Client: Which surface does this nanobody cover on its target, the ribosomal silencing factor RsfS from Clostridia?

Target sequence: MQEKELALQATQILYDHRAQDILGLRVAHLTVVTDYLVIASGTNALHVRALQEYLEEELEKKGVVRRRVEGEASGRWVVLDYGSVIVHLFHPEERAYYRLERLWDDGQNRLELPFNEDELVRERV

Starting nanobody: QVQLVESGGGSVQAGGSLRLSCAASGVTFSISVLGWFRQAPGKQREFVAAINLRSGNTYYADSVKGRFTITRDNAKNTMYLQMDSLKPEDTAVYYCNALTPLTIPPEGAYWGQGTQVTVSS

Structure prediction before any mutation:
């Protein structure tokens, strides 16, 4: 799977499981460590852990296995290393406090995301 | 291992200037960002400024934008924070740190020991 496609599939999986504030970033010009960042929030610590599990399970079905996970077992900030893509899952308080995306978002490197939030809005009565 | 050493703190009157330095040594190839955080007594550590080592892009907290300038001297492996128009609310211990895309502050980041900045009204 190409690196950009992996990043976009990660964003889609997170969206399907109700992650909030989903962001994809091209970062090869900013670091030697990886090509893409995916950043998202859960609504609470349990949701962050569930997002991690959903992401790992869905990517494994596609033949993509996580190299390692870093961060707190508490579910407040989890980092999943897929090599060319690194995923950051946040509790909303940790994300608001650290504002990670400002360190990697240069205003010109956001991915166009593959999902339609307008469909979800129309289905709500 | 990365070691970070801050210097240049001190006491100044409001409206004054200081220049902080952060010297990095050790294994630095994967480090992507050098940054400054500060912590006032009784408050949480807060982001101040950062610089990306590949692009040279800089980032500032809103509270310091226009007054503080971050730069890097790659030959000396040193980062600088020029602090102008200092205010009493800038009084804090200033810490430099080093980050990768895998790093989770505060646990996964490399931190220096801190340098005290005191701004008198």
């Amino acid at each position: 799977m190409q690196e950009k496609e992996l990043a976009l599939q990660a964003t889609q999986i997170l969206y399907d499981h109700r992650a909030q504030d989903i962001l994809g970033l091209r970062v090869a010009h900013l670091t030697v460590v990886t090509d893409y960042l995916v950043i998202a929030s859960g609504t609470n610590a349990l949701h962050v852990r569930a997002l991690q599990e959903y992401l790992e399970e869905e990517l494994e079905k596609k033949g993509v296995v996580r190299r390692r996970v870093e961060g707190e077992a508490s579910g407040r900030w989890v980092v999943l290393d897929y090599g060319s893509v690194i995923v950051h899952l946040f509790h909303p308080e940790e994300r608001a406090y650290y504002r990670l995306e400002r360190l990697w978002d240069d205003g010109q490197n956001r991915l166009e995301l593959p999902f339609n939030e307008d469909e979800l809005v129309r289905e709500r009565v | 291992q990365v070691q970070l050493v801050e210097s240049g703190g001190g006491s100044v009157q409001a409206g004054g200037s200081l220049r902080l330095s952060c010297a990095a040594s050790g294994v630095t190839f994967s480090i992507s960002v050098l940054g400054w955080f500060r912590q006032a007594p009784g408050k949480q550590r807060e982001f101040v400024a950062a610089i990306n080592l590949r692009s040279g892009n800089t980032y500032y907290a809103d509270s310091v934008k226009g007054r503080f300038t971050i730069t890097r001297d790659n030959a000396k492996n040193t980062m600088y924070l020029q602090m102008d128009s200092l205010k009493p609310e800038d009084t804090a211990v200033y810490y430099c740190n080093a980050l990768t895309p895998l790093t989770i502050p505060p646990e996964g980041a490399y931190w220096g020991q801190g340098t005290q900045v005191t701004v008198s009204s």

Consultant: It covers a target loop around Thr31, strands bearing Trp77, Ile86 and His88, and a largely helical stretch from Tyr97 to Trp104. Every structure and binding outcome here is computed, not measured. Numbering is sequential along each chain, with no antibody scheme, and the parent sequence always means the best design so far.

Client: Suppose G108T is introduced into the binder's CDR3, where the glycine has no steady target contact. What happens to binding?

Consultant: It likely improves, so this mutant becomes the parent sequence. The threonine only grazes target Glu70, but binder Phe37 gains contact with target Tyr98, and binder Tyr59 hydrogen-bonds to the target's Leu103 backbone. Replacing a flexible glycine may steady the loop.

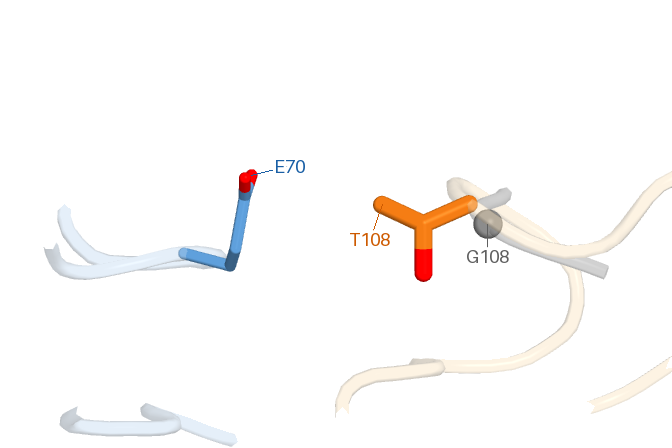
G108T beside target Glu70, with the old side chain gray, the new one orange and target residues blue. In every panel, a dashed line is a polar contact in that particular model; some don't hold up in repeat predictions, and the text doesn't count them.

Client: How does L102Y compare with the parent sequence? This CDR3 leucine rests on target Asp81 and Ile86.

Consultant: It probably underperforms by a wide margin. The tyrosine hydrogen-bonds to target Arg68 and Asp81, but binder Phe37 loses target Tyr98 and binder Tyr59 loses target Arg102. Accommodating the larger ring may shift the whole nanobody.

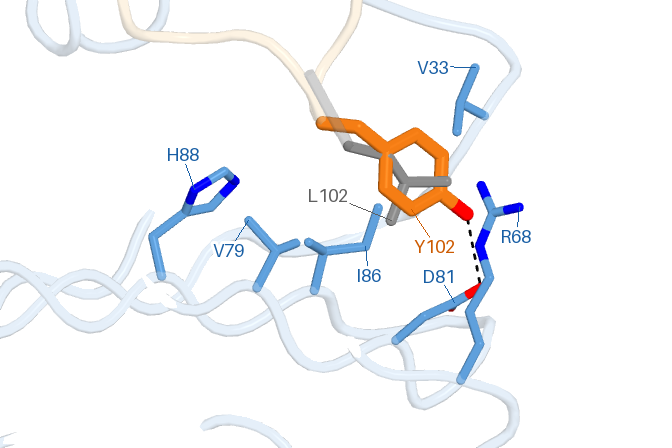
L102Y among target Val33, Arg68, Asp81 and Ile86.

Client: Does T100R/I104V/T108I leave binding intact? In CDR3, Thr100 brushes target Val33 and Trp104, Ile104 lies against target Glu70, Trp77 and Val79, and Thr108 grazes target Glu70.

Consultant: No, predicted binding is severely impaired, and no reliable binding position emerges. Arginine may crowd a hydrophobic spot, or valine may underfill one, but the replacements cannot be judged separately.

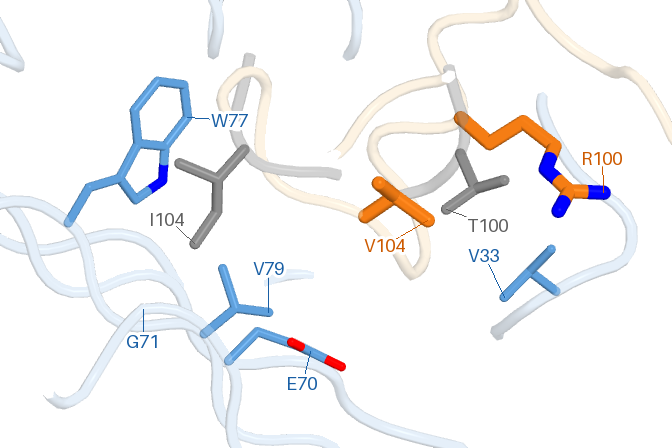
I104V and T100R laid onto the parent's pose, near target Val33, Trp77 and Val79.

Client: Would N52T/L102F/P105A be preferred over the parent sequence? CDR2's Asn52 hydrogen-bonds to the target's Leu30 backbone. In CDR3, Leu102 touches target Asp81 and Ile86, and Pro105 touches target Trp77 and Leu100.

Consultant: No, the parent is predicted to bind far better. The mutant has no dependable placement. Another aromatic ring at binder position 102 is suspect, though losing the asparagine's bond or the proline's rigidity could matter as much.

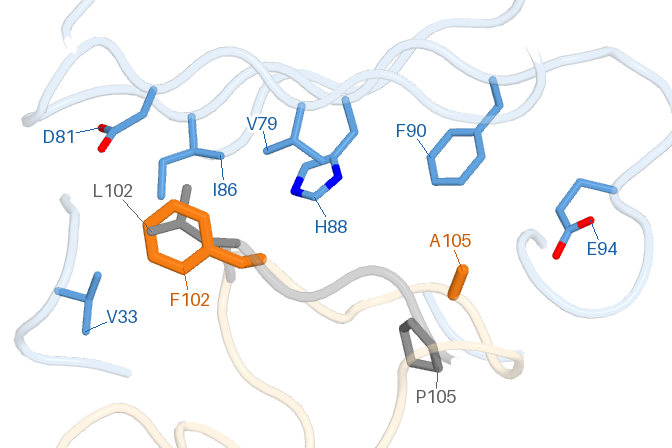
L102F and P105A near target Val79, Ile86, His88 and Phe90.

Client: I'm thinking about S55G/L99R/L102A. CDR2's Ser55 skims target His29 and Leu30, CDR3's Leu99 skims target Leu103, and Leu102 still meets target Asp81 and Ile86. Worth it?

Consultant: Probably, yes. A gain is predicted, and all three carry forward. Gly55 and Arg99 make only glancing contact, while Ala102 keeps target Ile86. Binder Phe47 leaves target Leu103 and takes over from binder Arg45 in forming a backbone hydrogen bond with target Tyr97, and binder Ala50 now meets target Leu103. Smaller side chains may let the nanobody settle differently, but no single replacement can take the credit.

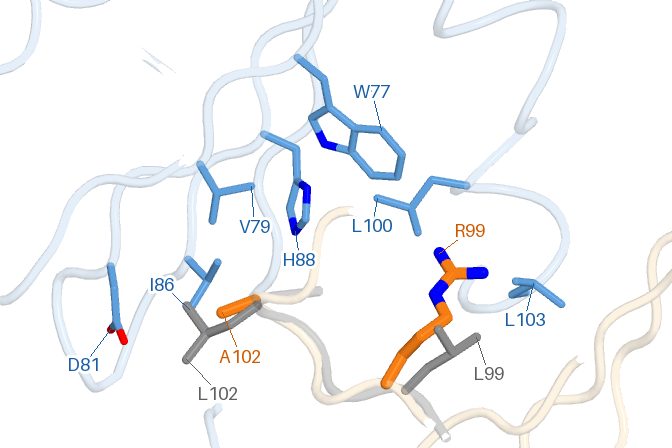
L102A and L99R with target Asp81, Ile86 and Leu103.

Client: Suppose Y59F is introduced in CDR2. The tyrosine hydrogen-bonds to the target's Tyr97 backbone and lies against its Tyr98, Arg99, Arg102 and Leu103. What happens?

Consultant: Binding probably weakens sharply. Phenylalanine keeps target Arg99, Arg102 and Leu103 but loses the hydrogen bond and target Tyr98. Only a hydroxyl is removed, so that group likely helps position the ring beside the target backbone.

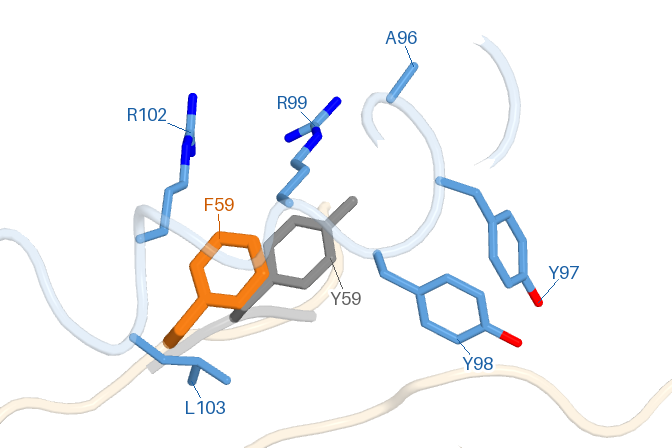
Y59F beside target Tyr97, Tyr98, Arg102 and Leu103.

Client: How does F29L measure up? This CDR1 phenylalanine only just reaches target Val32.

Consultant: It probably underperforms the parent sequence. Leucine makes the same faint contact, so the interface does not explain the drop. The ring may support CDR1 from within.

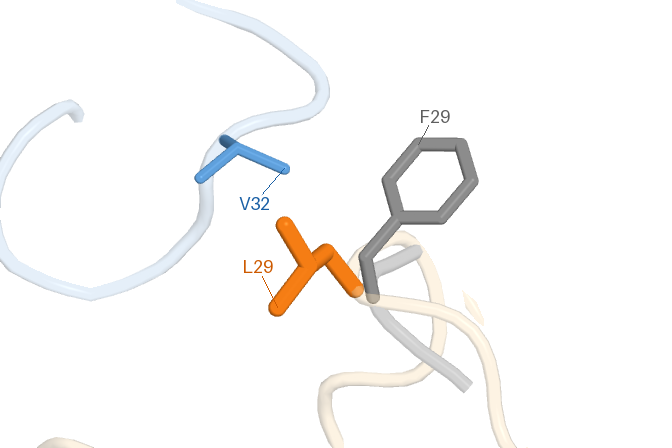
F29L near target Val32.

Client: Does V33I/P106E leave binding intact? CDR1's Val33 sits on target Leu103 and Trp104, and CDR3's Pro106 grazes target Tyr98.

Consultant: Yes, and it is predicted to improve it, so both enter the parent sequence. Each new residue keeps the same partners. Isoleucine's extra carbon may fill the hydrophobic patch better, although the glutamate could also contribute.

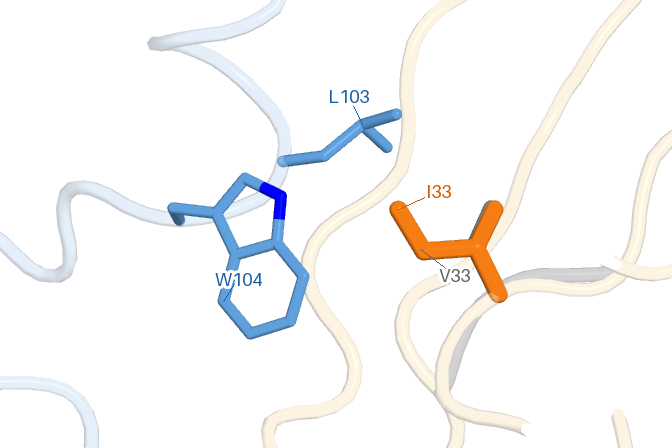
V33I against target Leu103 and Trp104.

Client: Would N52A/T58N be preferred for engaging the target? In CDR2, Asn52 now hydrogen-bonds to the target's Leu103 backbone, and Thr58 brushes target Arg102 and Leu103.

Consultant: No, the parent is expected to bind much better. Neither new residue holds a steady contact, and binder Tyr59 loses target Tyr98. Alanine cannot supply the asparagine's hydrogen bond, a plausible cause, though the two replacements are not separated.

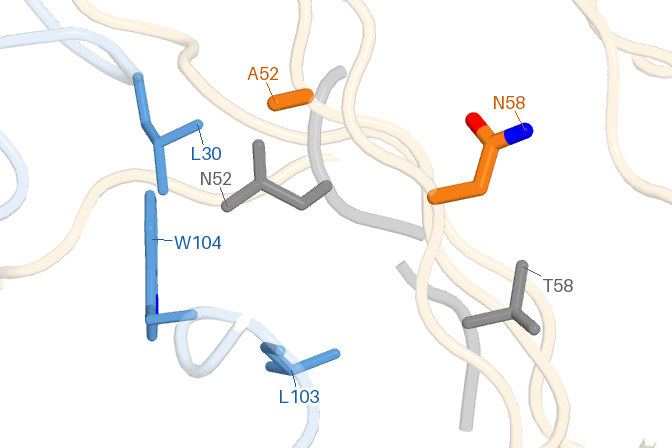
N52A and T58N near target Leu30, Leu103 and Trp104.

Client: Is S32D/I51L/E107S worth it? CDR1's Ser32 hydrogen-bonds to target Thr31 and touches target Trp104. Ile51 in CDR2 and Glu107 in CDR3 skim target Leu103 and Gly71, respectively.

Consultant: Probably not; binding is predicted to fall. Aspartate keeps the bond to target Thr31 and the other two remain peripheral, but binder Ala102 loses target Ile86. A charge beside the target's tryptophan may be costly, though any of the three could be responsible.

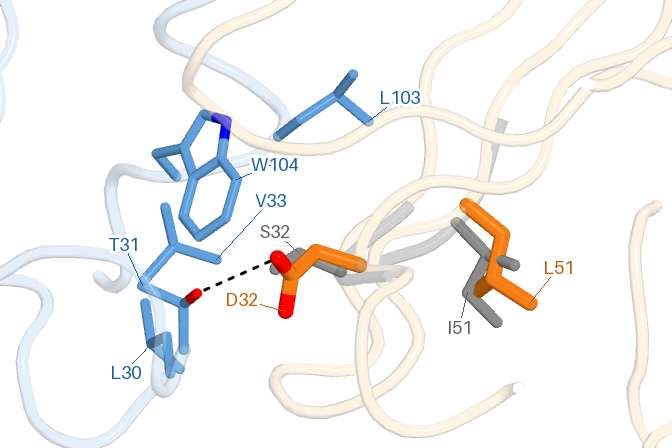
S32D and I51L near target Thr31, Leu103 and Trp104.

Client: Suppose A102D goes into CDR3, where the alanine touches target Ile86. What happens to binding?

Consultant: It probably weakens. Aspartate keeps that contact and forms a salt bridge with target Arg68, but it also sits close to the negative target Asp81. Repulsion and the cost of shedding water likely outweigh the bridge.

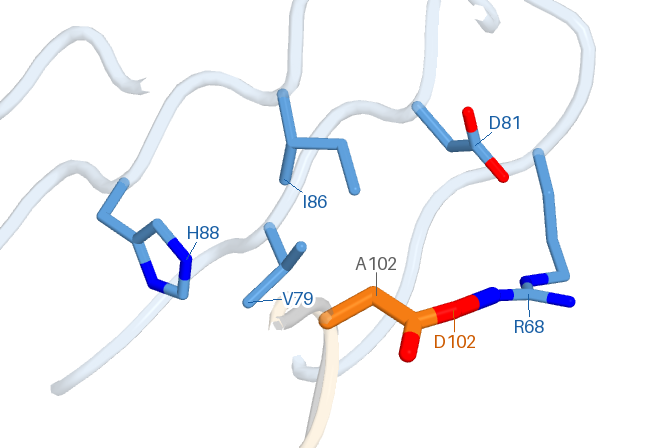
A102D among target Arg68, Asp81 and Ile86.

Client: How does S30I/S32G compare? In CDR1, Ser30 brushes target Val33, while Ser32 bonds to target Thr31 and leans on target Trp104.

Consultant: It probably falls far short of the parent sequence, with no trustworthy binding arrangement. Glycine removes the hydroxyl that can bond to target Thr31, and isoleucine adds bulk nearby. Either could unsettle the loop.

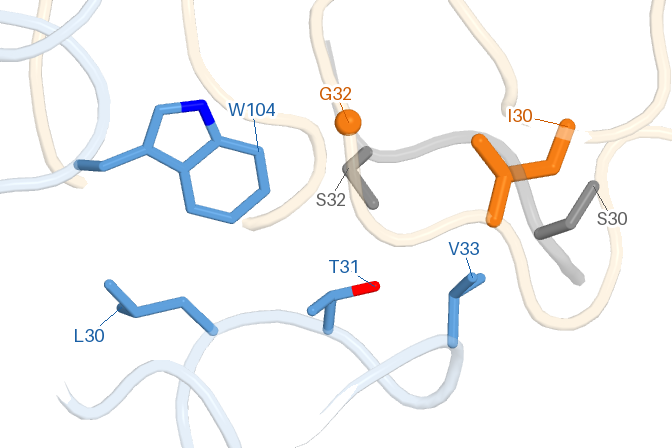
S32G and S30I laid onto the parent's pose, near target Thr31, Val33 and Trp104.

Client: Does I31N/N52L leave binding intact? CDR1's Ile31 has no lasting target contact, and CDR2's Asn52 bonds to the target's Leu103 backbone.

Consultant: No, modelled binding suffers badly, and the complex is too uncertain to read contacts from. Leucine is close to asparagine in size but lacks its hydrogen-bonding amide. The isoleucine may also matter to CDR1's shape.

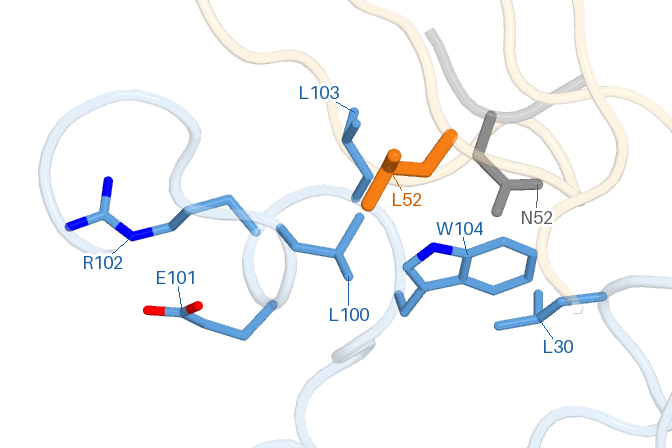
N52L laid onto the parent's pose, near target Leu30, Leu103 and Trp104.

Client: Would S30G be preferred over the parent sequence? This CDR1 serine has just its light touch on target Val33.

Consultant: No; neither is predicted to bind better, so the parent stays. Glycine skims target Thr31, Val32 and Val33, and binder Phe29 settles against target Val32. The serine side chain seems to contribute little.

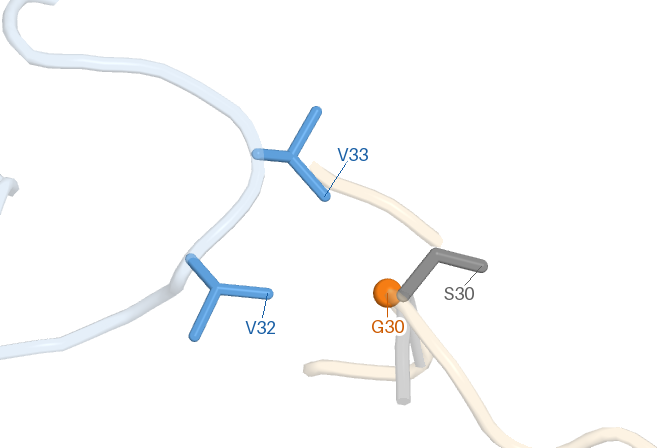
S30G beside target Val32 and Val33.

Client: I'm considering R54K/T103I. CDR2's Arg54 lies along target Leu30 and Thr31, and CDR3's Thr103 grazes target Trp77. Worth it?

Consultant: Probably not; a drop in binding is predicted. Lysine trades target Thr31 for His29, and isoleucine finds no steady partner. Binder Tyr59 and Glu106 gain hydrogen bonds, but binder Pro101 loses target Thr34 and binder Ala102 loses target Ile86. Either replacement might be loosening CDR3's fit.

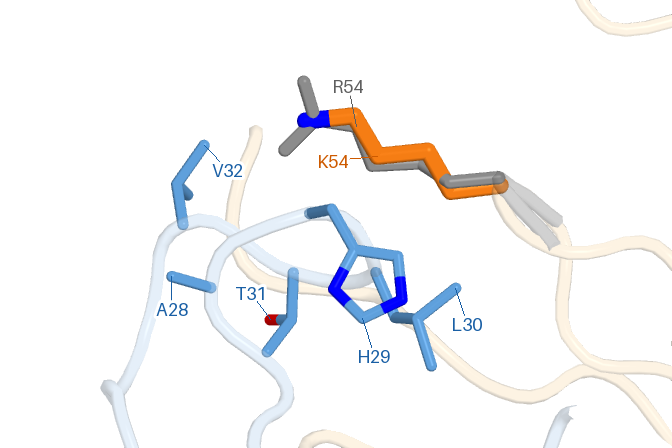
R54K beside target His29, Leu30 and Thr31.

Client: Suppose N57R is introduced in CDR2. The asparagine hydrogen-bonds to the target backbone at Arg102 and Asp105 and touches target Leu103. What follows?

Consultant: Binding likely weakens. Arginine retains target Leu103 and the Asp105 bond and reaches target Asp106, but the bond to target Arg102 disappears. The short amide seems better matched to this stretch of backbone.

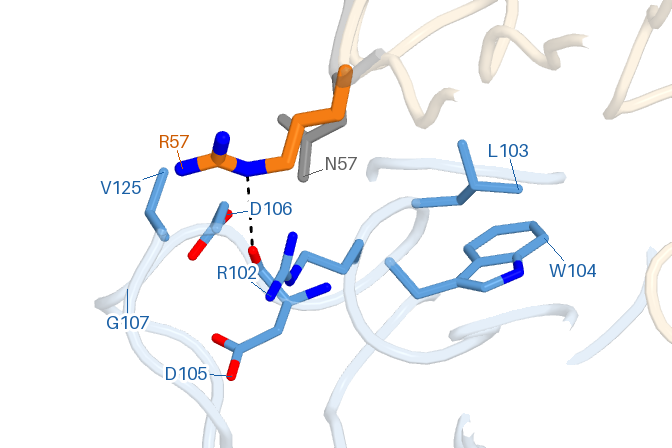
N57R near target Arg102, Leu103, Asp105 and Asp106.

Client: How does F29H/S32N/G55R compare? In CDR1, Phe29 skims target Val32, and Ser32 engages target Thr31 and Trp104. CDR2's Gly55 brushes target Leu30.

Consultant: It probably underperforms the parent sequence badly. Histidine still skims target Val32, while asparagine and arginine add bonds to the target backbone at Leu30 and Asp105, respectively. However, binder Tyr59 loses target Leu103, binder Pro101 loses target Thr34, and binder Glu107 nears the like-charged target Glu70. Added bulk may displace the nanobody, though no one replacement is isolated.

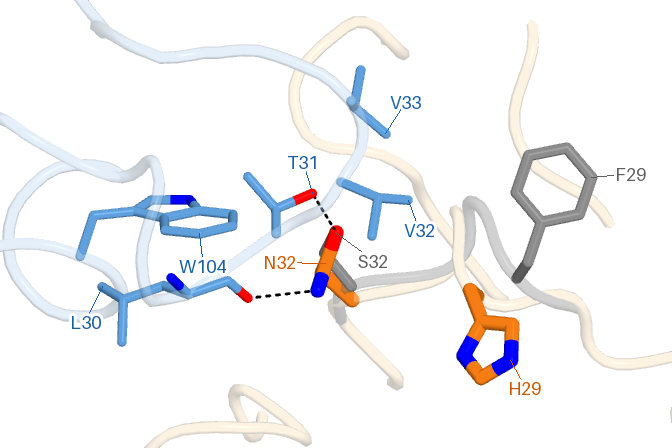
S32N and F29H near target Leu30, Thr31, Val32 and Trp104.

Client: Does G55W leave binding intact? That CDR2 glycine makes only slight contact with target Leu30.

Consultant: No, predicted binding is heavily impaired, with no convincing placement. Tryptophan probably lacks room beside the target loop, consistent with the stronger designs having serine or glycine here.

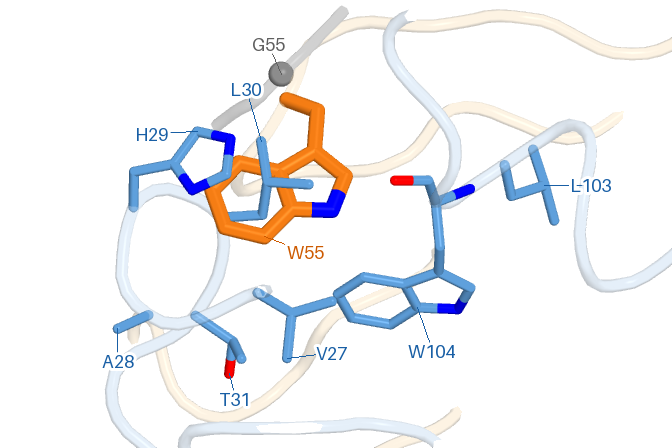
G55W laid onto the parent's pose, near target His29, Leu30 and Leu103.

Client: Which design comes out best overall?

Consultant: The one carrying V33I/S55G/L99R/L102A/P106E/G108T. It is predicted to bind far better than the start, with a confidently modelled interface.

Final sequence: QVQLVESGGGSVQAGGSLRLSCAASGVTFSISILGWFRQAPGKQREFVAAINLRGGNTYYADSVKGRFTITRDNAKNTMYLQMDSLKPEDTAVYYCNARTPATIPEETAYWGQGTQVTVSS

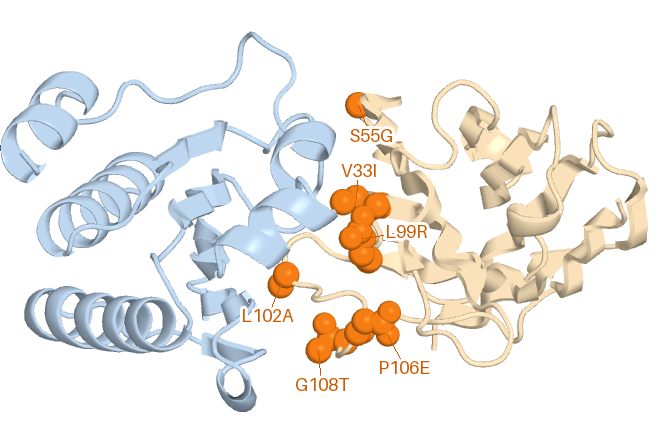
The final complex, with the target pale blue, the binder pale orange and side chains that differ from the start as orange spheres.

Client: So what does this target want from a binder?

Consultant: The predictions favor hydrophobic contact framed by neutral polar groups. Binder Ile33 and Ala50 cover target Leu103, while framework Phe47 and Phe37 meet target Tyr97 and Tyr98. In CDR3, Pro101 fits against target Thr31, Val33, Thr34 and Trp104 and forms a backbone hydrogen bond with target His88, and Ile104 and Pro105 cover target Trp77. These roles rest mainly on modelled contacts.

Single replacements support binder Tyr59 with its hydroxyl, Asn57 against the target backbone, Phe29 in CDR1 and threonine over glycine at 108. Binder Ser32 and Asn52 also look worth keeping for their hydrogen bonds, although they only change in combinations.

The predictions favor a small residue at binder position 55 and a modest, nonpolar one at 102. Avoid bulky rings at either, a negative charge beside target Asp81, and new polar contacts that come at the expense of the existing fit.